An arginine exposed in a loop is the landmark of this site: long, positively charged, and able to meet a binder through both its side chain and its backbone. It belongs to a DUF6597 domain-containing protein from an unclassified *Paenibacillus*. The binder is an antibody Fv, with a heavy chain (HC) and a light chain (LC).

Target: MKHEDHAIRPRMGLLNLDEGDKRYCLTRYAPSEALSSLVKHFWIVSWDLTGHDPYPQHVVPNPCVNLVVERGNTFFFGPSGQKFSYLVREKRCVFGVKFKPGGFYLFIRTPVSTLYGNPLGVSGVLDVDAPQLEERLLGDGSDADKVSYMDQLLCKHLPPL

Starting binder, heavy chain then light chain: VH: EVQLLESGPELVRLGASVKVSCKASGYGSDLDILYWVKQSHGKSLEWIGYILLEVDYISYNQKFKGKATLTVDKSSSTAFMHLNSLTSEDSAVYYCARHIIDEITDEETIYWGQGTSVTVSS VL: DIVMTQAAPSVPVTPGESVSISCRSSKSLVRYGGNNNLYWFLQRPGQSPQLLIYRASNRASGVPDRFSGSGSGTAFTLRISKVEAEDVGVYYCMQDTGRNVTFGGGTKLDVK

Predicted starting complex, target first:
Amino acid sequence: MKHEDHAIRPRMGLLNLDEGDKRYCLTRYAPSEALSSLVKHFWIVSWDLTGHDPYPQHVVPNPCVNLVVERGNTFFFGPSGQKFSYLVREKRCVFGVKFKPGGFYLFIRTPVSTLYGNPLGVSGVLDVDAPQLEERLLGDGSDADKVSYMDQLLCKHLPPL
Amino acid sequence: EVQLLESGPELVRLGASVKVSCKASGYGSDLDILYWVKQSHGKSLEWIGYILLEVDYISYNQKFKGKATLTVDKSSSTAFMHLNSLTSEDSAVYYCARHIIDEITDEETIYWGQGTSVTVSS
Amino acid sequence: DIVMTQAAPSVPVTPGESVSISCRSSKSLVRYGGNNNLYWFLQRPGQSPQLLIYRASNRASGVPDRFSGSGSGTAFTLRISKVEAEDVGVYYCMQDTGRNVTFGGGTKLDVK
């Protein structure tokens, strides 16, 4: 049975912008059945600091491959053993795909160790380039439409069943 | 040491089914892909399908979709290929092959089973 | 499907000589980091195939250094220097994109 999560209430992120010291909203969305063995979830982070000072956000190391779609900085990132600080500023949106362990290999057919410290561009893995993904996923569309678009794009690149 | 052991030769009738097994000597923690390959007498090799064991993803050569069904029993380290509706064109040697990729060194190894001869008689 | 072509179905050779076996693909096999998903196997008479070369140019463990692979994109070569009598058999190239796995037709090395 598919678990209900906060992904089916896409406007919750916007409602959280005004809560106390929280200046961002993170939502997670389940993949389609076709991707369920390979993708843990999609995630969307947004914030609006218009009129507020920037602040650093400490980011915990991620043991999985993630596709991170951020304007001017769109890559597949390999597992990371290092913390880093991300400066949360202005009004931004970031779209991500978290892969399960072993799941990303089906898309590249090359050892994933090549991503350690060497983020991989999206062109050549998917039939789109970074600006196309950024335009489609970081614009004004609904979260459901963005997730559906990315889910379908990934499914096009699966080995046939 | 034997890495992959396939089941023995099969003589089967037209229209029947056969199930070939492939037992591995154990699992590693590395990336592990199990292939099935057909070789008709005196001919080249032809891919049937594979199982990516870490995530249980199965992919078929579309030529064999509906003809072959691949499964795995991880508790016994045994993979199976079921062939249905056998015809004379299915007479061949069938191999399993285990492709292991060391995720640290990027070294690759492919072990092959000894082959299972399937003969379809009229 | 990506078609793998080995134009020479057989090559006679005398022990001690060197030989090259060619393989061509109908599409580029170049992947990330310049890797090519191209594999070479030897099938000796009455035996299962054996991996010789992975990702176009990497010699598999236990394979003698007289075997080497080269090439990129659509054209690949397996070279055997100082051929030995036990090198007799059929040599296959294979590509694996994950969506499609195909073998060449094979090249028989007939060691005299």
């Amino acid at each position: 049975m598919k678990h209900e999560d906060h992904a089916i209430r896409p406007r919750m992120g916007l409602l959280n912008l005004d809560e106390g010291d929280k200046r961002y909203c993170l939502t997670r969305y389940a993949p389609s059945e076709a991707l369920s063995s390979l993708v843990k979830h999609f995630w969307i982070v947004s914030w609006d600091l218009t009129g507020h000072d920037p602040y650093p956000q400490h980011v915990v190391p991620n043991p999985c491959v993630n596709l991170v779609v951020e304007r001017g900085n769109t890559f597949f990132f390999g597992p990371s053993g290092q913390k880093f600080s991300y400066l949360v500023r202005e009004k931004r949106c970031v779209f991500g795909v978290k892969f399960k362990p072993g799941g990303f290999y089906l898309f590249i057919r090359t050892p994933v160790s090549t991503l350690y410290g060497n983020p991989l561009g999206v062109s050549g893995v998917l039939d789109v380039d970074a600006p196309q993904l950024e335009e489609r996923l970081l614009g004004d569309g609904s979260d459901a439409d963005k997730v559906s678009y990315m889910d379908q794009l990934l499914c096009k690149h699966l080995p046939p069943l | 040491e034997v890495q992959l052991l396939e089941s023995g030769p099969e003589l089967v009738r037209l229209g029947a089914s056969v199930k070939v097994s492939c037992k591995a000597s154990g699992y590693g923690s590395d990336l592990d892909i199990l292939y099935w390959v057909k070789q008709s007498h005196g001919k080249s090799l032809e891919w049937i399908g594979y199982i990516l064991l870490e995530v249980d993803y199965i992919s078929y050569n579309q030529k064999f979709k509906g003809k072959a069904t691949l499964t795995v029993d991880k508790s016994s380290s045994t993979a199976f290929m079921h062939l249905n509706s056998l015809t004379s064109e299915d007479s061949a040697v069938y191999y399993c092959a285990r492709h292991i990729i060391d995720e640290i060194t990027d070294e690759e190894t492919i072990y092959w089973g000894q082959g299972t001869s399937v003969t379809v008689s009229s | 499907d990506i078609v793998m072509t080995q134009a020479a179905p057989s090559v006679p050779v005398t022990p001690g000589e060197s030989v090259s076996i060619s393989c061509r693909s109908s599409k580029s096999l170049v992947r990330y980091g310049g890797n090519n998903n191209l594999y070479w196997f030897l099938q000796r008479p009455g035996q299962s195939p054996q991996l010789l070369i992975y990702r176009a140019s990497n010699r598999a463990s236990g394979v003698p250094d007289r075997f080497s692979g080269s090439g990129s994109g659509t054209a690949f070569t397996l070279r055997i220097s100082k051929v030995e009598a036990e090198d007799v058999g059929v040599y296959y190239c294979m590509q694996d994109t994950g969506r499609n796995v195909t073998f060449g037709g094979g090249t028989k090395l007939d060691v005299k």

Numbering runs sequentially along each chain, so it does not follow an antibody scheme. Every structure and every change in binding below is computed, not measured.

The arginine is target R109. In the starting model, LC D96 forms a salt bridge with it, HC Y35 hydrogen-bonds to it, and HC Y50 packs against it. Next to it, a helix offers target Y105 and L106 to HC L31, I33 and L52. The target's tail, L158 to L161, lies along HC Y57, S59, Y60, Q62 and K65. On the other side, LC Y32 sits against target L120, G124 and V125.

Each candidate changes the template, meaning the best design so far. As you read, pause after the old contacts and guess the outcome.

## Candidate 1: HC L52→V

HC L52 is in CDR-H2, where it packs on target L106. The change trims one aliphatic side chain to a slightly smaller one.

Engineered into the template, the HC L52→V mutation is predicted to roughly preserve binding to the target. V52 still packs on L106, probably because valine is also hydrophobic and only a little shorter. The template stays as it was.

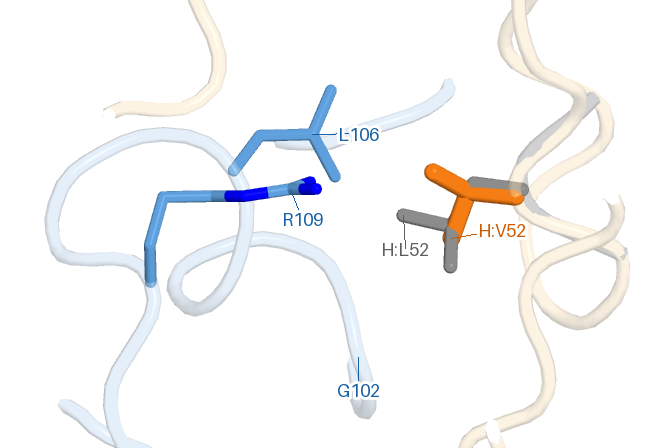
HC L52→V beside target G102, L106 and R109, with the old side chain in gray, the new one in orange and the target's residues in blue. Each close-up shows one of several predicted models, with close polar atoms joined by dashes; some don't hold up in repeat predictions, and the text doesn't count them.

## Candidate 2: HC I33→L / Y50→F / L52→F / Y57→L

HC I33 packs on target Y105, and L52 on L106. Y50 packs on L106, R109 and P159. Y57 covers L38, L106, L158, P159 and L161, and its side chain hydrogen-bonds to the backbone of P159.

What this set does, basically, is reduce binding, according to the prediction. F50 and F52 keep their packing, but L33 makes only slight contact. L57 keeps L38 and L106 while losing the tail contacts and the hydrogen bond. Leucine has neither tyrosine's ring nor its hydroxyl, which may explain that loss, though four changes arrive together and none can be blamed alone. The template stays.

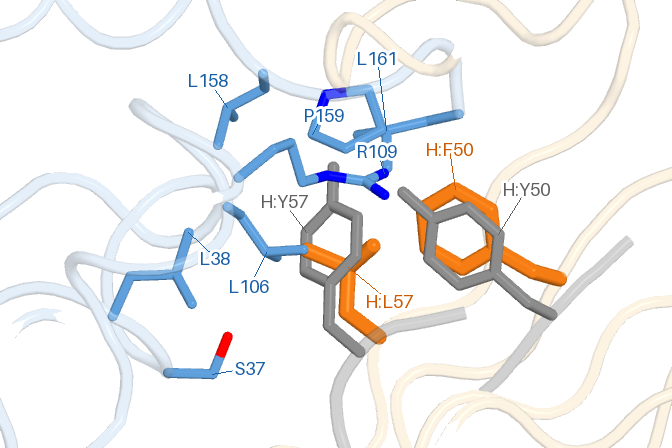
HC Y57→L and Y50→F near target S37, L38, L106, R109, L158, P159 and L161.

## Candidate 3: HC Y50→N

Here HC Y50 changes alone. The tyrosine packs on target L106, R109 and P159, a mixed surface of greasy and charged groups.

The short version for HC Y50→N: likely much worse binding. The model no longer places the binder reliably, so there are no new contacts to interpret. A plausible reason is that asparagine is small and polar, with no aromatic ring to cover that surface. Because nothing else changes, the large predicted loss belongs to this position. The template stays.

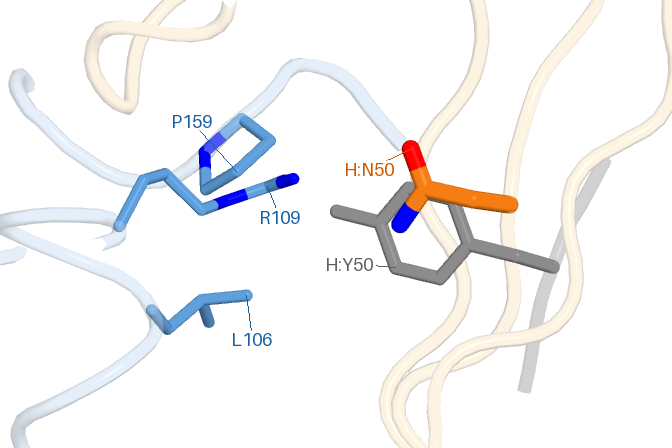
HC Y50→N near target L106, R109 and P159.

## Candidate 4: HC L52→M / I58→F / LC T97→S

HC L52 packs on target L106. HC I58 only grazes P160 and L161, and LC T97 has similarly slight contact with R109.

HC L52→M / I58→F / LC T97→S against the target: no clear effect expected. M52 packs on Y105 as well as L106, while F58 and S97 touch their neighbors as lightly as before. Methionine is flexible and hydrophobic, so it likely suits the same greasy patch. The template stays.

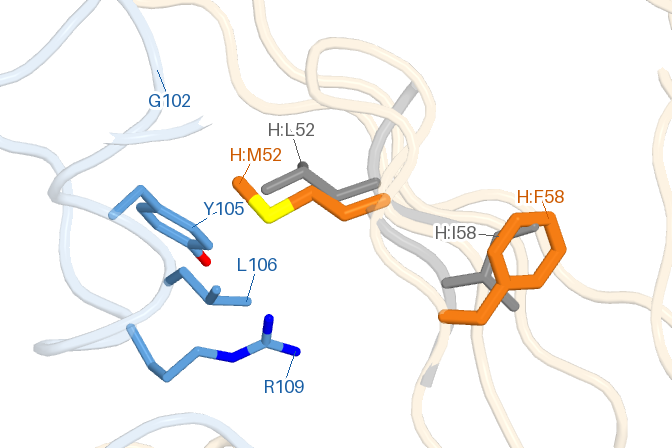
HC L52→M and I58→F near target G102, Y105, L106 and R109.

## Candidate 5: LC G98→P

LC G98, in CDR-L3, makes only slight contact with target R109 and P159. Proline adds a rigid, nonpolar ring.

LC G98→P is predicted to leave binding to the target about unchanged. P98 now packs on F107 and R109, and HC V55 picks up S37. In exchange, the side chain of LC R99 loses its hydrogen bond to the backbone of L158. Gains and losses may simply offset each other. The template stays.

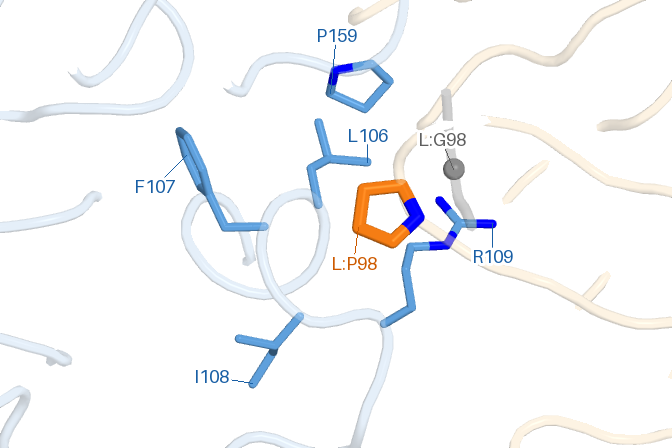
LC G98→P near target L106, F107, I108, R109 and P159.

## Candidate 6: HC L31→F / Y50→W / E54→D

HC L31 packs on target Y105, and Y50 on L106, R109 and P159. E54 just reaches P101 and G102.

With HC L31→F / Y50→W / E54→D, the predicted hold of the binder on the target loosens greatly. No reliable placement emerges, so the new contacts cannot be read. Tryptophan is aromatic but larger than tyrosine, and one possibility is that it does not fit the space at position 50. The grouped changes leave that unproven. The template stays.

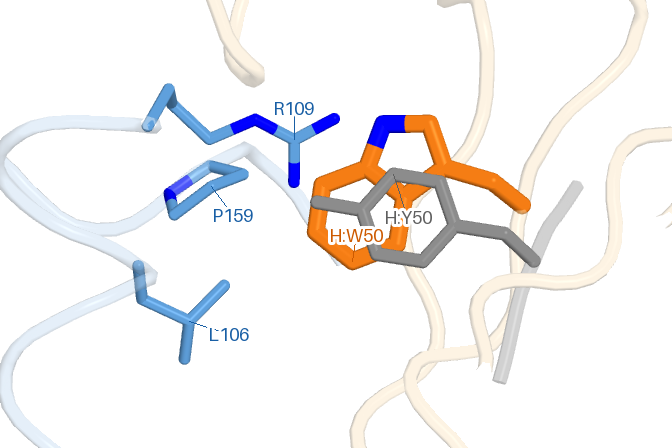
HC Y50→W near target L106, R109 and P159.

## Candidate 7: LC N35→V

LC N35 sits in CDR-L1 and makes only faint contact with target T110. The change swaps a polar side chain for a hydrophobic one.

Engineered into the template, the LC N35→V mutation is predicted to tighten binding to the target. V35 packs on T110, and HC V55 also gains contact with S37. Threonine carries a methyl group, so a nonpolar partner probably suits it better than asparagine does. This is a single change, so the predicted gain is its own. It is carried forward, and the template now has LC V35.

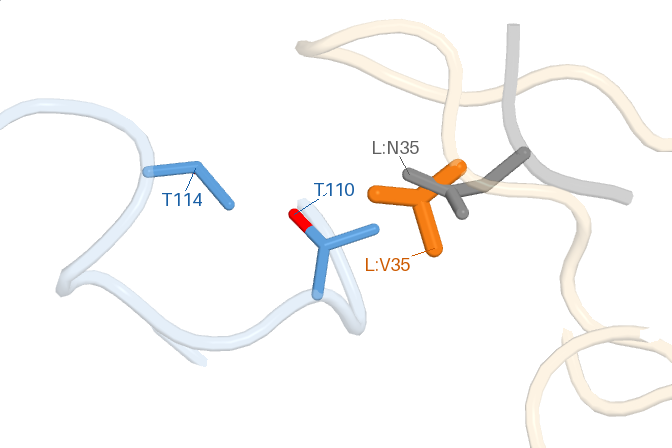
LC N35→V near target T110 and T114.

## Candidate 8: HC Y50→M / L52→F / Y57→N / S59→I

In the new template, HC Y50 packs on target R109 and L52 on L106. Y57 spans L38, L106, L158, P159 and L161, with its side chain bonded to the backbone of P159. The side chain of S59 hydrogen-bonds to the backbone of P160.

What this set does, basically, is cut binding sharply, as predicted. The model finds no dependable placement. Two tyrosines disappear at once, so loss of aromatic packing is a reasonable suspect, but the four effects cannot be separated. The template stays, with LC V35.

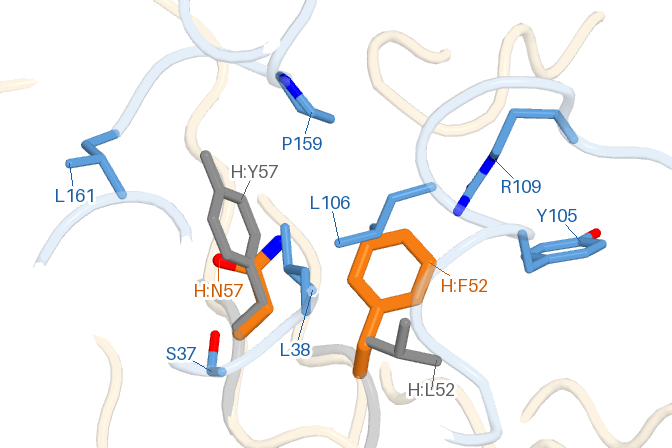
HC Y57→N and L52→F laid onto the earlier design's pose, near target S37, L38, Y105, L106, R109, P159 and L161.

## Candidate 9: HC V55→L / LC Y32→P / G33→N

HC V55 packs on target S37 and L38. LC Y32 packs on I108, L120, G124 and V125, and its side chain hydrogen-bonds to the backbone of G124. LC G33 has no steady contact.

The short version for HC V55→L / LC Y32→P / G33→N: likely better binding. HC L55 now packs on K100 and G102. LC P32 keeps L120, G124 and V125, while N33 packs on I108 and hydrogen-bonds to T110 and T114. LC R55 gives up hydrogen bonds to Y105 and to the backbone of R109, and packs on P111 instead. Asparagine's polar group, absent in glycine, may help at the threonines, but the gain belongs to the set. All three changes enter the template.

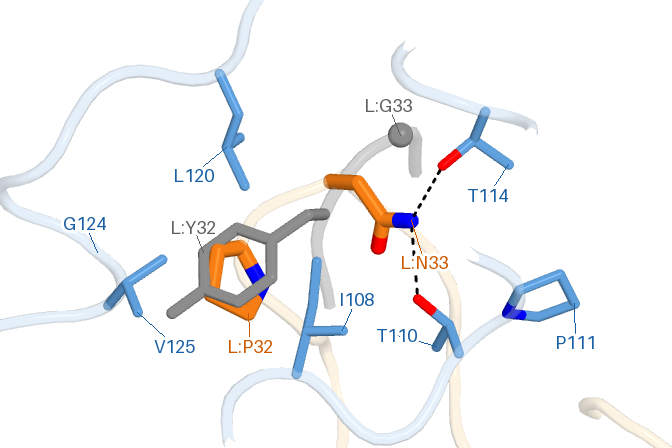
LC Y32→P and G33→N near target I108, T110, P111, T114, L120, G124 and V125.

## Candidate 10: HC L31→S / Y35→R / D56→E / E108→Y

HC L31 packs on target Y105, and Y35 hydrogen-bonds to R109. D56 has no steady contact, and E108 only brushes P111.

HC L31→S / Y35→R / D56→E / E108→Y against the target: strongly unfavorable, by prediction. The binder has no trustworthy placement, so no new contacts can be described. R35 would bring a positive charge toward the positive R109, a likely source of repulsion, though the other three changes may contribute. The template stays.

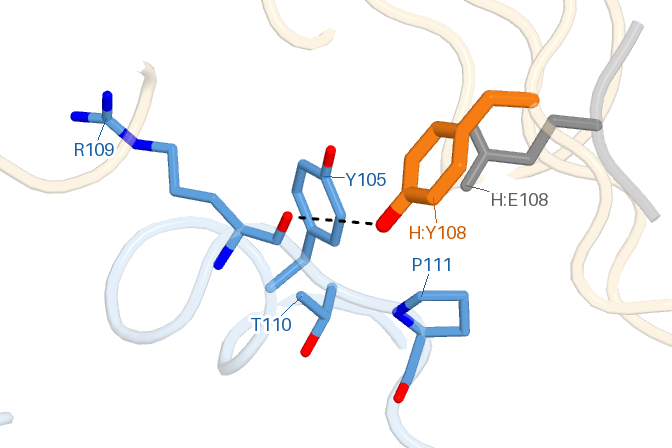
HC E108→Y near target Y105, R109, T110 and P111.

## Candidate 11: HC L31→F / Y50→R / L52→F / LC R99→H

HC L31 packs on target Y105, Y50 on L106 and R109, and L52 on L106. LC R99 packs on P160, and its side chain hydrogen-bonds to the backbones of K156 and L158.

This set is predicted to weaken binding to the target. F31 and F52 pack well, reaching G102, Y105 and L106. But R50 lies close to R109, HC Y35 loses its hydrogen bond to R109, and LC H99 keeps only P160. Like charges repel, so R50 is the natural suspect, without being isolated. The template stays.

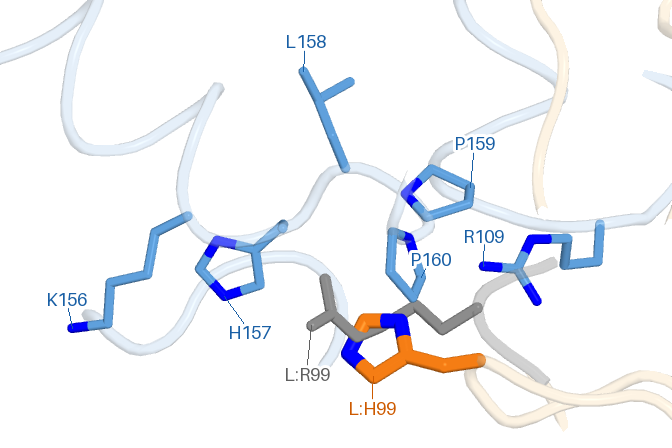
LC R99→H near target R109, K156, H157, L158, P159 and P160.

## Candidate 12: HC S29→G / I104→E / LC V35→I / R99→K

HC S29 and I104 have no steady contact with the target. LC V35 packs on target T110. LC R99 packs on P160 and bonds through its side chain to the backbones of K156 and L158.

With HC S29→G / I104→E / LC V35→I / R99→K, the predicted hold of the binder on the target tightens. I35 packs on both T110 and T114, and K99 trades its hydrogen bonds for packing on H157 and P160. HC G29 and E104 still make no steady contact, yet neighboring HC E103 now packs on P111, and its side chain hydrogen-bonds to the backbones of V112 and S113. Isoleucine's extra carbon over valine may account for the added threonine contact. Credit for the gain stays with the group, and all four changes are carried forward.

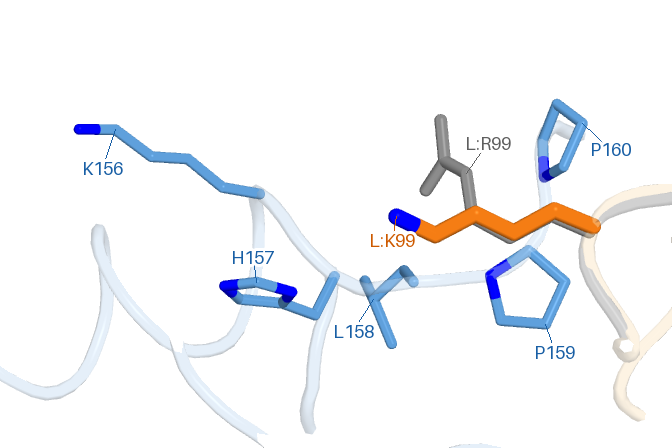
LC R99→K near target K156, H157, L158, P159 and P160.

## Candidate 13: HC I110→M

HC I110 is in CDR-H3 but has no steady contact with the target. Methionine is similarly hydrophobic and more flexible.

Engineered into the template, the HC I110→M mutation is predicted to leave binding about the same. M110 does not reach the target either. HC E103, however, loses its packing on P111, its side-chain bond to the backbone of V112 and its own backbone's bond to S113. The contacts do not explain why such losses bring no clear penalty. The template stays.

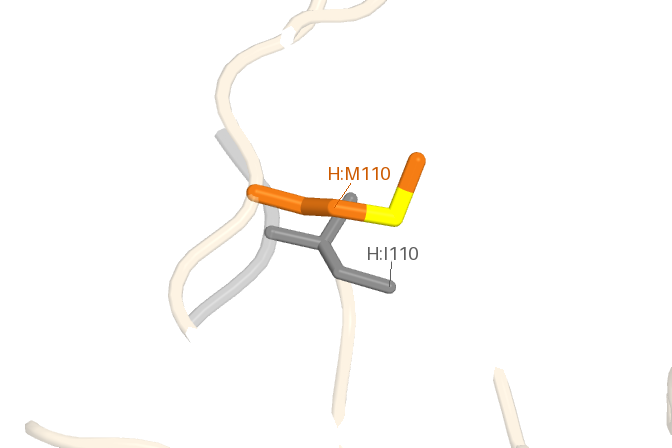
HC I110→M, with no target residue close enough to be drawn.

## Candidate 14: HC L31→F / I33→F / LC D96→E

HC L31 packs on target G102 and Y105, and I33 on Y105. LC D96 holds its salt bridge with R109.

What this set does, basically, is reduce binding, in the prediction. F31 keeps its contacts, F33 adds L106, and E96 preserves the salt bridge. LC R55 even regains hydrogen bonds to Y105 and the backbone of R109, and LC N33 packs on T110. Against that, HC L55 loses K100, and HC I101 and E103 both lose P111. The added bulk of two phenylalanines may disturb the neighboring loops, but the contacts alone do not settle it. The template stays.

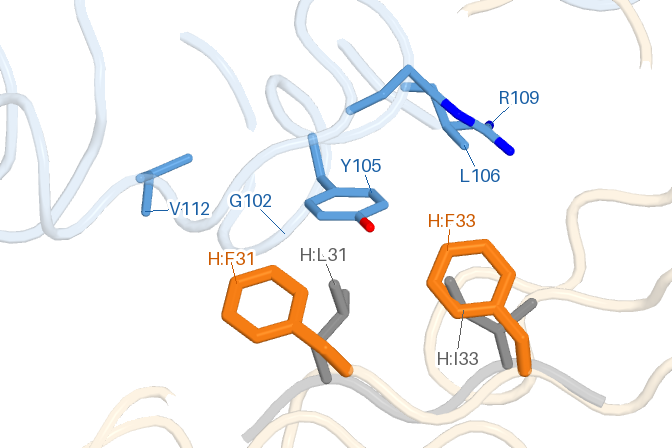
HC L31→F and I33→F near target G102, Y105, L106, R109 and V112.

## The overall best

The best design is the template set by candidate 12. It differs from the start by HC S29→G, V55→L and I104→E, and by LC Y32→P, G33→N, N35→I and R99→K. Its predicted binding is far better than the start's, and its modelled interface is confident.

Final binder, heavy chain then light chain: VH: EVQLLESGPELVRLGASVKVSCKASGYGGDLDILYWVKQSHGKSLEWIGYILLELDYISYNQKFKGKATLTVDKSSSTAFMHLNSLTSEDSAVYYCARHIIDEETDEETIYWGQGTSVTVSS VL: DIVMTQAAPSVPVTPGESVSISCRSSKSLVRPNGINNLYWFLQRPGQSPQLLIYRASNRASGVPDRFSGSGSGTAFTLRISKVEAEDVGVYYCMQDTGKNVTFGGGTKLDVK

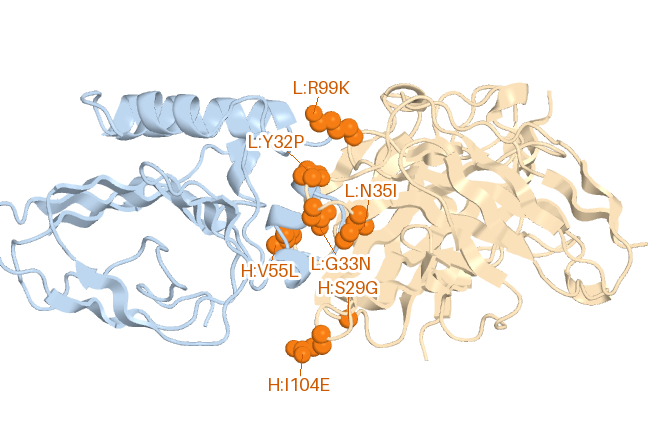
The whole final complex, with the target in pale blue, the binder in pale orange, and side chains that differ from the start as orange spheres.

## What this target wants from a binder

Start with target R109. The predictions favor an acid at LC 96 and tyrosines at HC 35 and 50. HC 50 is the clearest case: asparagine alone is predicted to be very costly, and phenylalanine, tryptophan, methionine and arginine all appear in losing sets. Avoid adding positive charge here: arginine at HC 35 or 50 occurs only in losing sets, though never alone.

Over target Y105 and L106, favor compact aliphatic side chains. HC 52 accepts valine, and methionine in a mild set. Phenylalanine at HC 31, 33 or 52 appears only in losing sets, which is a warning, not proof.

At target T110 and T114, favor a hydrophobic side chain at LC 35. Valine helps by itself, and isoleucine belongs to a winning set. Asparagine at LC 33 adds polar contacts nearby, again within a winning set.

Along the target's tail, keep HC Y57 for its broad packing and hydrogen bond; leucine and asparagine there both come in losing sets. Keep HC S59, Y60, Q62 and K65 as well, since they hold P160 and L161 in the model, although the last three are never tested. At LC 99, lysine sits in a winning set and histidine in a losing one.

Finally, look beyond direct contacts. Changes at HC 104 and 110 never touch the target, yet HC E103's contacts shift in both candidates. And a longer contact list does not guarantee better predicted binding.